Researcher: This site on bacterial peptide-methionine (S)-S-oxide reductase mixes aromatic rings, charged side chains and exposed loop backbone. How does a 91-residue minibinder cover the greasy parts while satisfying the polar ones?

The target sequence is: MERIGFGGGCHWCTEAVFQSIKGVVKVEQGWVSSFGDHSSYSEGVIVHFDSEIVSMEKLINIHLNTHSSKSNHRMREKYRSAIYVFDKEQEIRAKDFLIQFGQSCVTEVMAFKAFKPNEQKYLNYYQKHKLSPFSLRHIENKLSKVKDMYPKDVKG

The starting binder is: QDYYVPLYVTDDSEWVANVSIEEDDDGYTLIDIIIEDVETGKIYRVRVEVETEEAPRLIIEVEIDGKEYEIHLFYDEDTGELEADLVLVEQ

Modeller: Every structure and outcome here is computed, and no experiment backs any judgement of binding. Each mutant is compared with the parent sequence, meaning the best design so far.

Researcher: What happens with I59K and T79Y together?

Modeller: Binder I59, on strand 5, rests against target W12 and Y122, while loop residue T79 only grazes target H73. The mutant scores far below the parent sequence, with no reliable binding pose. A charge against those rings and extra bulk in the loop could both contribute.

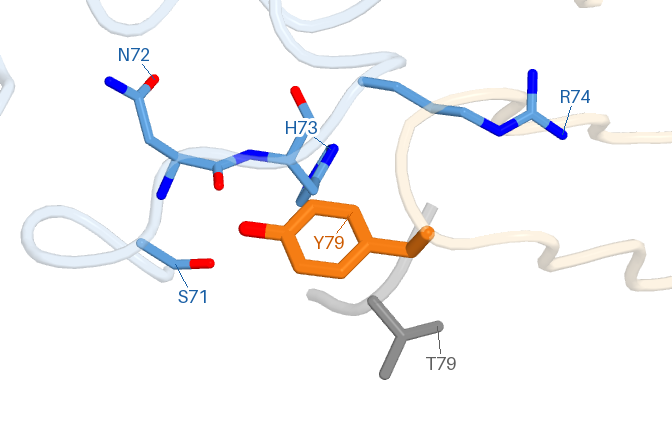
T79Y overlaid on the earlier pose near target S71, N72, H73 and R74, with the old side chain gray, the new one orange and the target blue. Dashes in these pictures mark polar contacts in a single prediction; the text counts only contacts that most of the models share.

Researcher: How about F74H with E77Q?

Modeller: Binder F74, on strand 6, contacts target F134. Binder E77, in a loop, lies against target G9 and Y79, hydrogen-bonds to the C10 backbone, bonds through its own backbone to H73, and forms a salt bridge with K142. The predicted effect is strongly negative, and the pose becomes uncertain. A ring turns more polar and a charge disappears, but their costs cannot be separated.

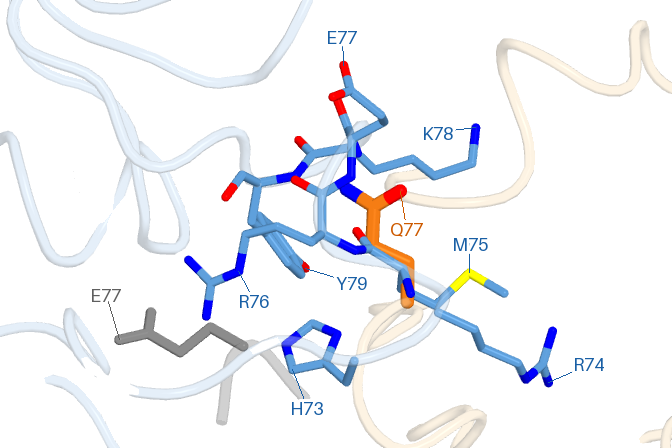
E77Q overlaid on the earlier pose beside target H73 through Y79.

Researcher: And V38L?

Modeller: Binder V38 is a loop residue without lasting target contact. This mutant scores below the parent sequence. Leucine makes no lasting contact either, so the interface offers no explanation.

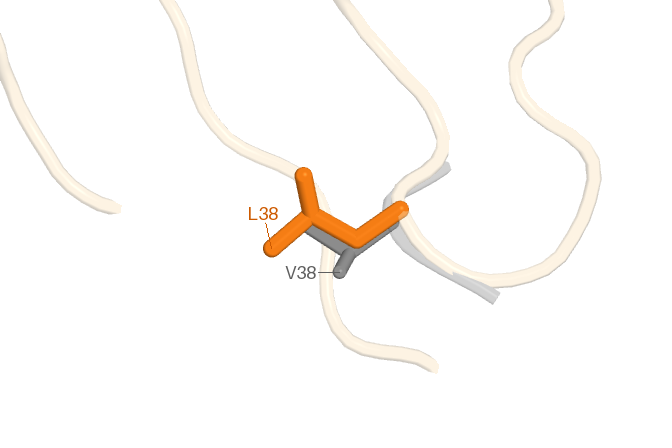
V38L, with no target residue close enough to draw.

Researcher: What about E77R with E83I?

Modeller: Binder E77 pairs with target K142, while E83, on strand 7, forms a salt bridge with target R137 and a hydrogen bond with H138. The predicted effect is large and negative, leaving no dependable pose. Both edits remove an acid facing a positive residue, which plausibly spoils the charge match.

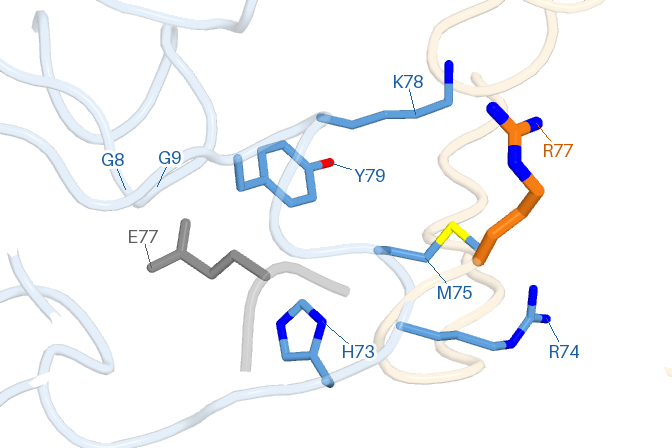
E77R overlaid on the earlier pose near target G8, G9, H73 and Y79.

Researcher: What does E77K do alone?

Modeller: It replaces the binder acid that engages target K142 and the C10 backbone. The mutant scores far below the parent sequence, and its placement is unreliable. Lysine probably repels K142, and it cannot accept a hydrogen bond as a carboxylate does.

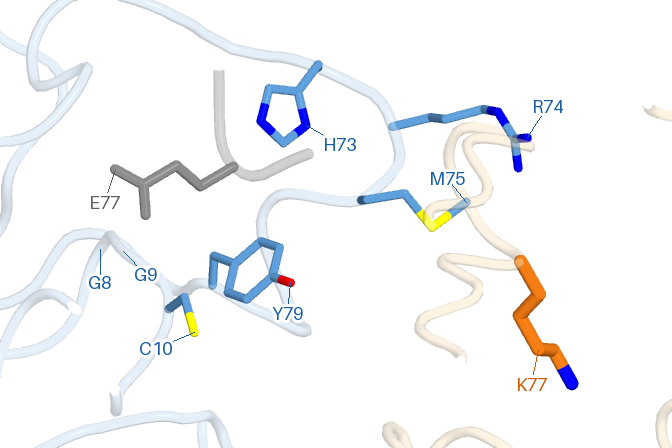
E77K overlaid on the earlier pose near target G9, C10, H73 and Y79.

Researcher: And E83D?

Modeller: This shortens the binder acid that reaches target R137 and H138 by one carbon. The predicted effect is strongly negative, with no settled pose. Charge alone seems insufficient here, and glutamate's reach may be needed to engage both partners.

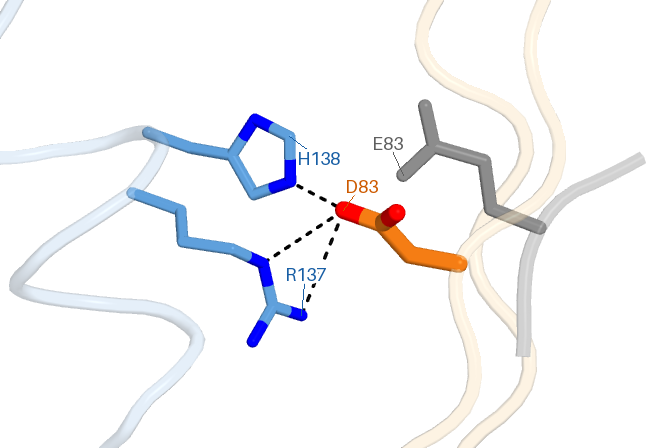
E83D beside target R137 and H138.

Researcher: How does T79Y fare by itself?

Modeller: Binder T79 just brushes target H73. The mutant scores below the parent sequence and lacks a trustworthy pose, perhaps because the ring crowds the loop. The drop is smaller than with I59K included, suggesting that the lysine adds its own penalty.

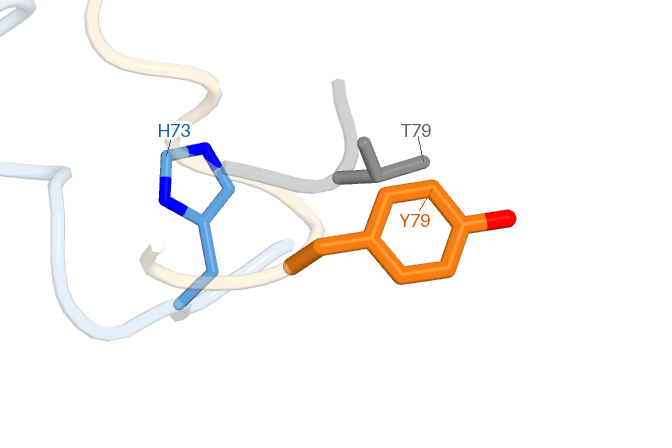
T79Y overlaid on the earlier pose beside target H73.

Researcher: And E83I by itself?

Modeller: Binder E83 supplies the polar links to target R137 and H138. With isoleucine, the mutant scores far below the parent sequence and cannot be placed reliably. A hydrocarbon can make neither link. This edit suffices for a large loss, so the earlier pairing says little about E77R.

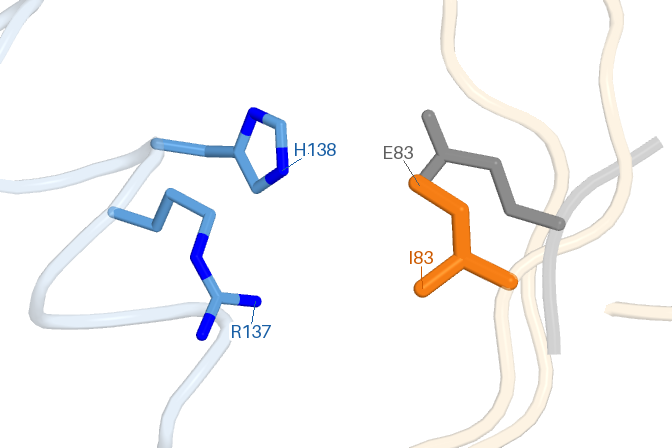
E83I beside target R137 and H138.

Researcher: What about E83N?

Modeller: An amide replaces the binder acid facing target R137 and H138. The predicted effect is negative, though less so than for aspartate or isoleucine. N83 only skims both partners. Binder E53 and A55 lose their backbone bonds to target K78, which P56 now contacts, and binder R57 loses its bond to target Y79. Glutamate's length and charge together seem important, but the contacts do not explain why asparagine outdoes aspartate.

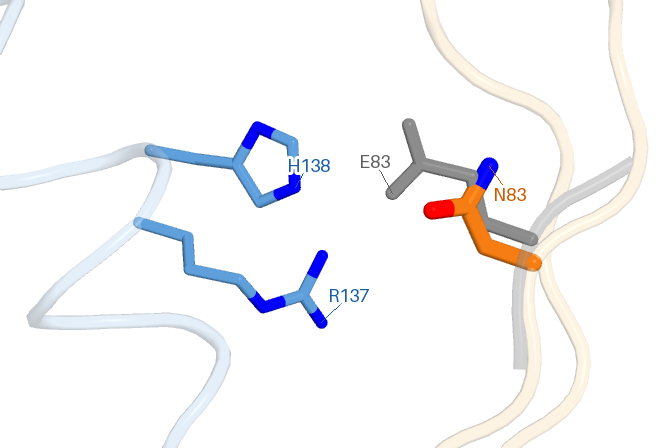
E83N beside target R137 and H138.

Researcher: What does E70V do?

Modeller: Binder E70, on strand 6, hydrogen-bonds to target Y122. The mutant scores about level with the parent sequence, which is retained. Valine makes no persistent contact. Elsewhere, binder E51 pairs with target K116, E53 meets Y41, and the backbone bond to K78 passes from E53 to T52. The Y122 bond seems dispensable, or these shifts offset it.

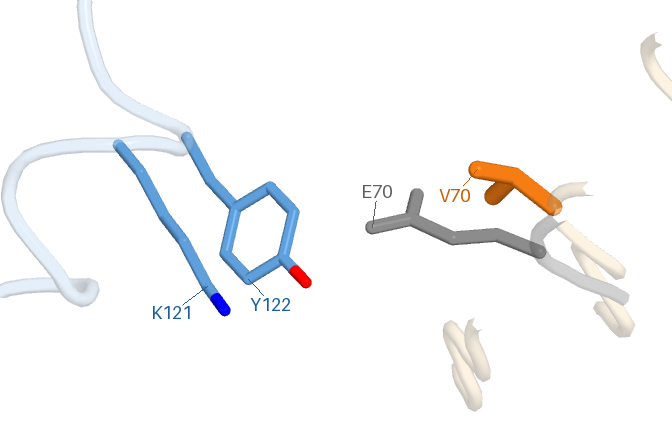
E70V beside target K121 and Y122.

Researcher: And H72Y?

Modeller: Binder H72, also on strand 6, leans on target W12. Here the predicted effect is negative. Tyrosine lies against target Y125 and F134 instead, and binder E70 loses its bond to Y122, although E53 gains contacts with target Y41 and K116. The larger ring may fit poorly beside W12, and its new partners apparently do not compensate.

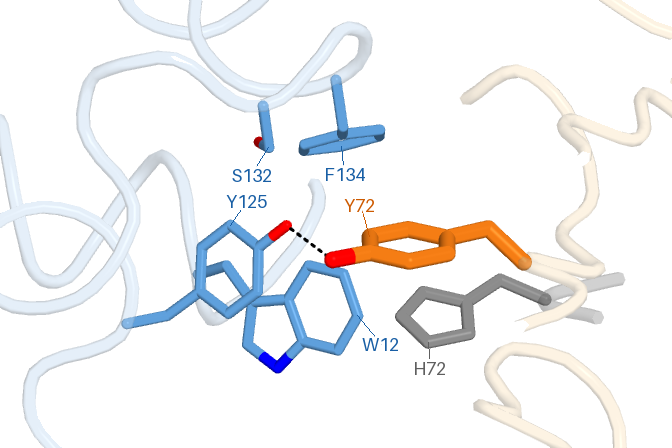
H72Y among target W12, Y125, S132 and F134.

Researcher: What happens with E53Y?

Modeller: Binder E53 sits in a loop and bonds through its backbone to target K78. The mutant scores above the parent sequence and takes its place. Tyrosine itself only grazes K78, but binder R57 gains contact with target W12, F74 with H138, and D85 with P133, while R57 loses its bond to Y79. The benefit may come from a small resettling of the whole interface.

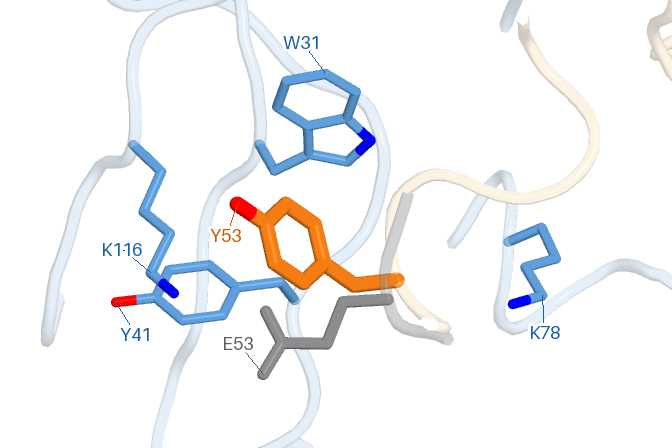
E53Y near target W31, Y41, K78 and K116, with the old binder overlaid on the new pose.

Researcher: How about I59L?

Modeller: Binder I59 lies against target W12 and Y122. The predicted effect is positive, so this edit is carried forward with E53Y. Leucine keeps both partners, while binder R57 gains packing against target E43 and D78 makes a backbone bond to S71. Moving the branch outward may suit these rings better while keeping the contact nonpolar.

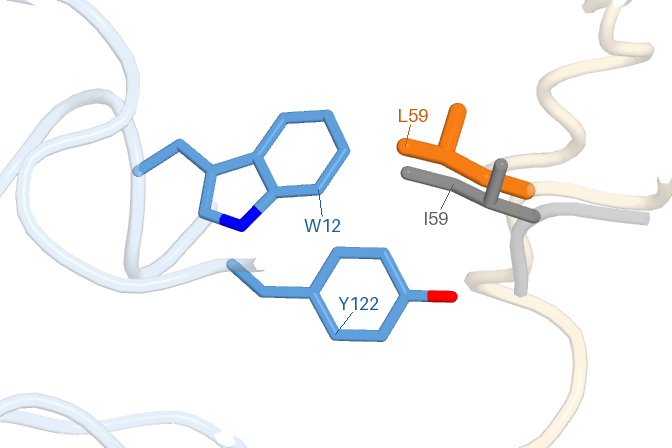
I59L against target W12 and Y122.

Researcher: And E77H?

Modeller: Binder E77 retains its network around target C10 and K142, and now also hydrogen-bonds to target S68. This mutant scores far below the parent sequence, with no credible pose. A bulky, mostly neutral ring probably cannot stand in for the carboxylate.

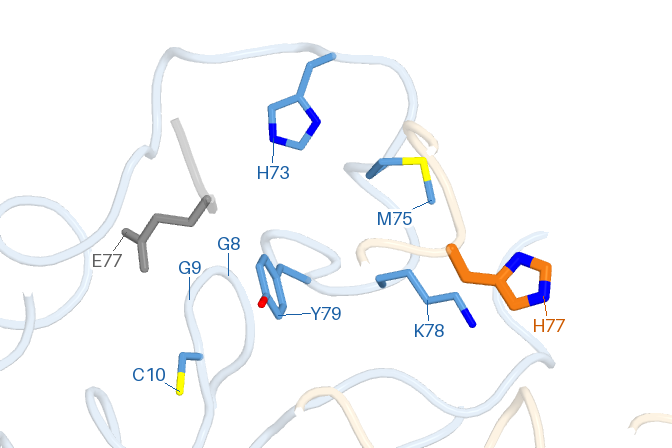
E77H overlaid on the earlier pose near target G9, C10, H73 and Y79.

Researcher: What about A55Y with E83Y?

Modeller: Binder A55, in a loop, makes a backbone bond to target K78, and E83 holds target R137 and H138. The predicted effect is strongly negative, and the pose is unresolved. Losing E83 could account for this, given its other substitutions, but neither edit is isolated.

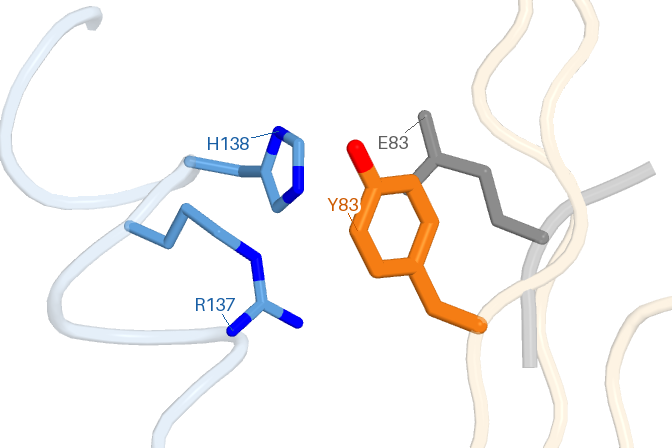
E83Y beside target R137 and H138.

Researcher: What does D76H do?

Modeller: Binder D76, on strand 6, only brushes target H73, Y79 and H138. The mutant scores far below the parent sequence, without a reliable pose. Such light contacts do not explain the loss, though aspartate might shape the adjoining loop or add useful negative charge.

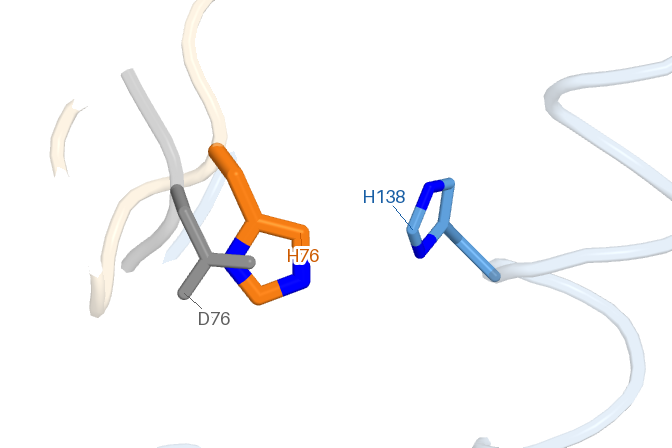
D76H beside target H138.

Researcher: And E54Q with E77D?

Modeller: Binder loop residue E54 rests on target W31, and E77 has its network around target C10, S68 and K142. Together the edits have a positive predicted effect, and both enter the parent sequence. Q54 stays on W31. D77 no longer bonds to S68 but keeps G9, C10, H73, Y79 and K142. Target R74 gains a backbone bond from binder G80 and a salt bridge with E81, while binder A55 loses its bond to K78, D78 its bond to S71, and R57 its packing against E43. The shorter acid may reseat the loop, but neither edit can be credited alone.

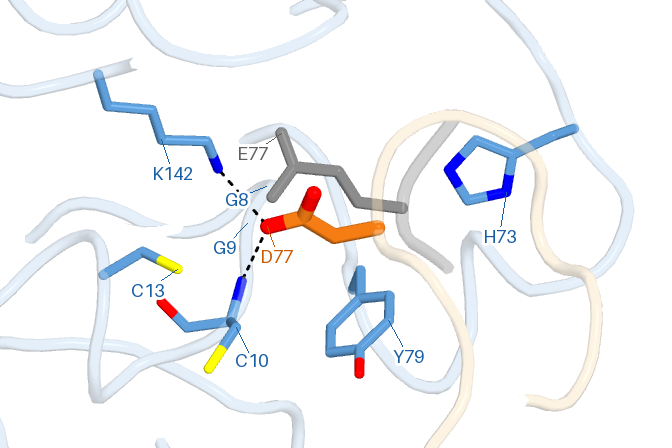
E77D among target G9, C10, C13, H73, Y79 and K142.

Researcher: How does R57K fare?

Modeller: Binder R57, in a loop, lies against target W12, pairs with E43 and again hydrogen-bonds to Y79. The mutant scores below the parent sequence. Lysine keeps W12 and E43 but misses Y79. Binder H72 loses target W12 and F134, and F74 loses H138, although A55 regains K78 and L59 gains K121. Arginine's broad, flat head may hold this region together better than a single amine.

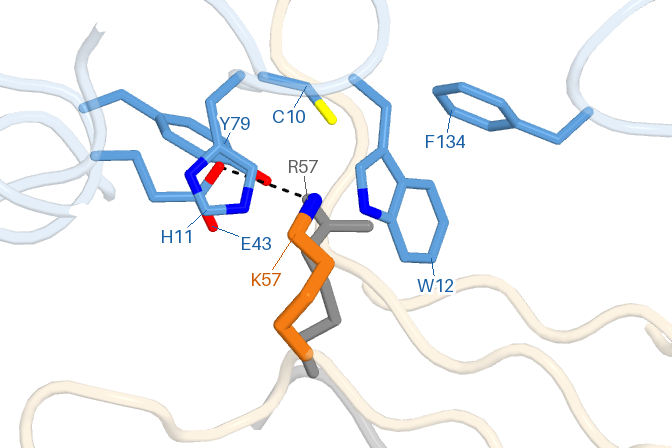
R57K among target C10, H11, W12, E43, Y79 and F134.

Researcher: Which design comes out best overall?

Modeller: The one carrying E53Y, E54Q, I59L and E77D. It scores far above the starting binder, and its interface is predicted with confidence.

Its sequence is: QDYYVPLYVTDDSEWVANVSIEEDDDGYTLIDIIIEDVETGKIYRVRVEVETYQAPRLLIEVEIDGKEYEIHLFYDDDTGELEADLVLVEQ

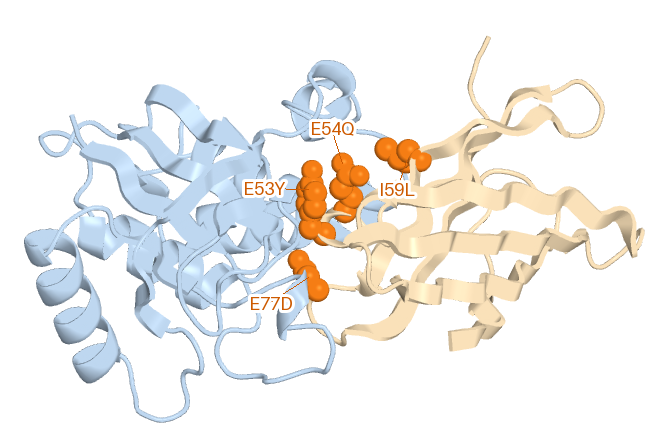
The final complex, with the target pale blue, the binder pale orange and the changed side chains as orange spheres.

Researcher: What does this target want from a binder?

Modeller: The predictions favor two acidic anchors. Binder position 77 takes a carboxylate facing target K142 and the C10 backbone, with aspartate in the best design. Position 83 favors glutamate specifically, reaching target R137 and H138. Binder E81 and D85 add salt bridges to target R74 and R137, while arginine at binder position 57 links target E43, W12 and Y79.

Around these charges, the models favor leucine at binder position 59 against target W12 and Y122, and histidine at 72 against W12 and F134. Binder F74 covers target F134 and H138, and Y75 covers M75 and Y79, though neither is varied alone. In the final model, binder Y53 lies against target W31, Y41 and K116, with Q54 also on W31.

The predictions argue against removing or reversing either anchor's charge, shortening E83, or putting lysine at binder position 57 or, probably, 59. They also disfavor tyrosine at 72 or 79 and histidine at 76, even though the original residues at 76 and 79 make only faint contact with the target.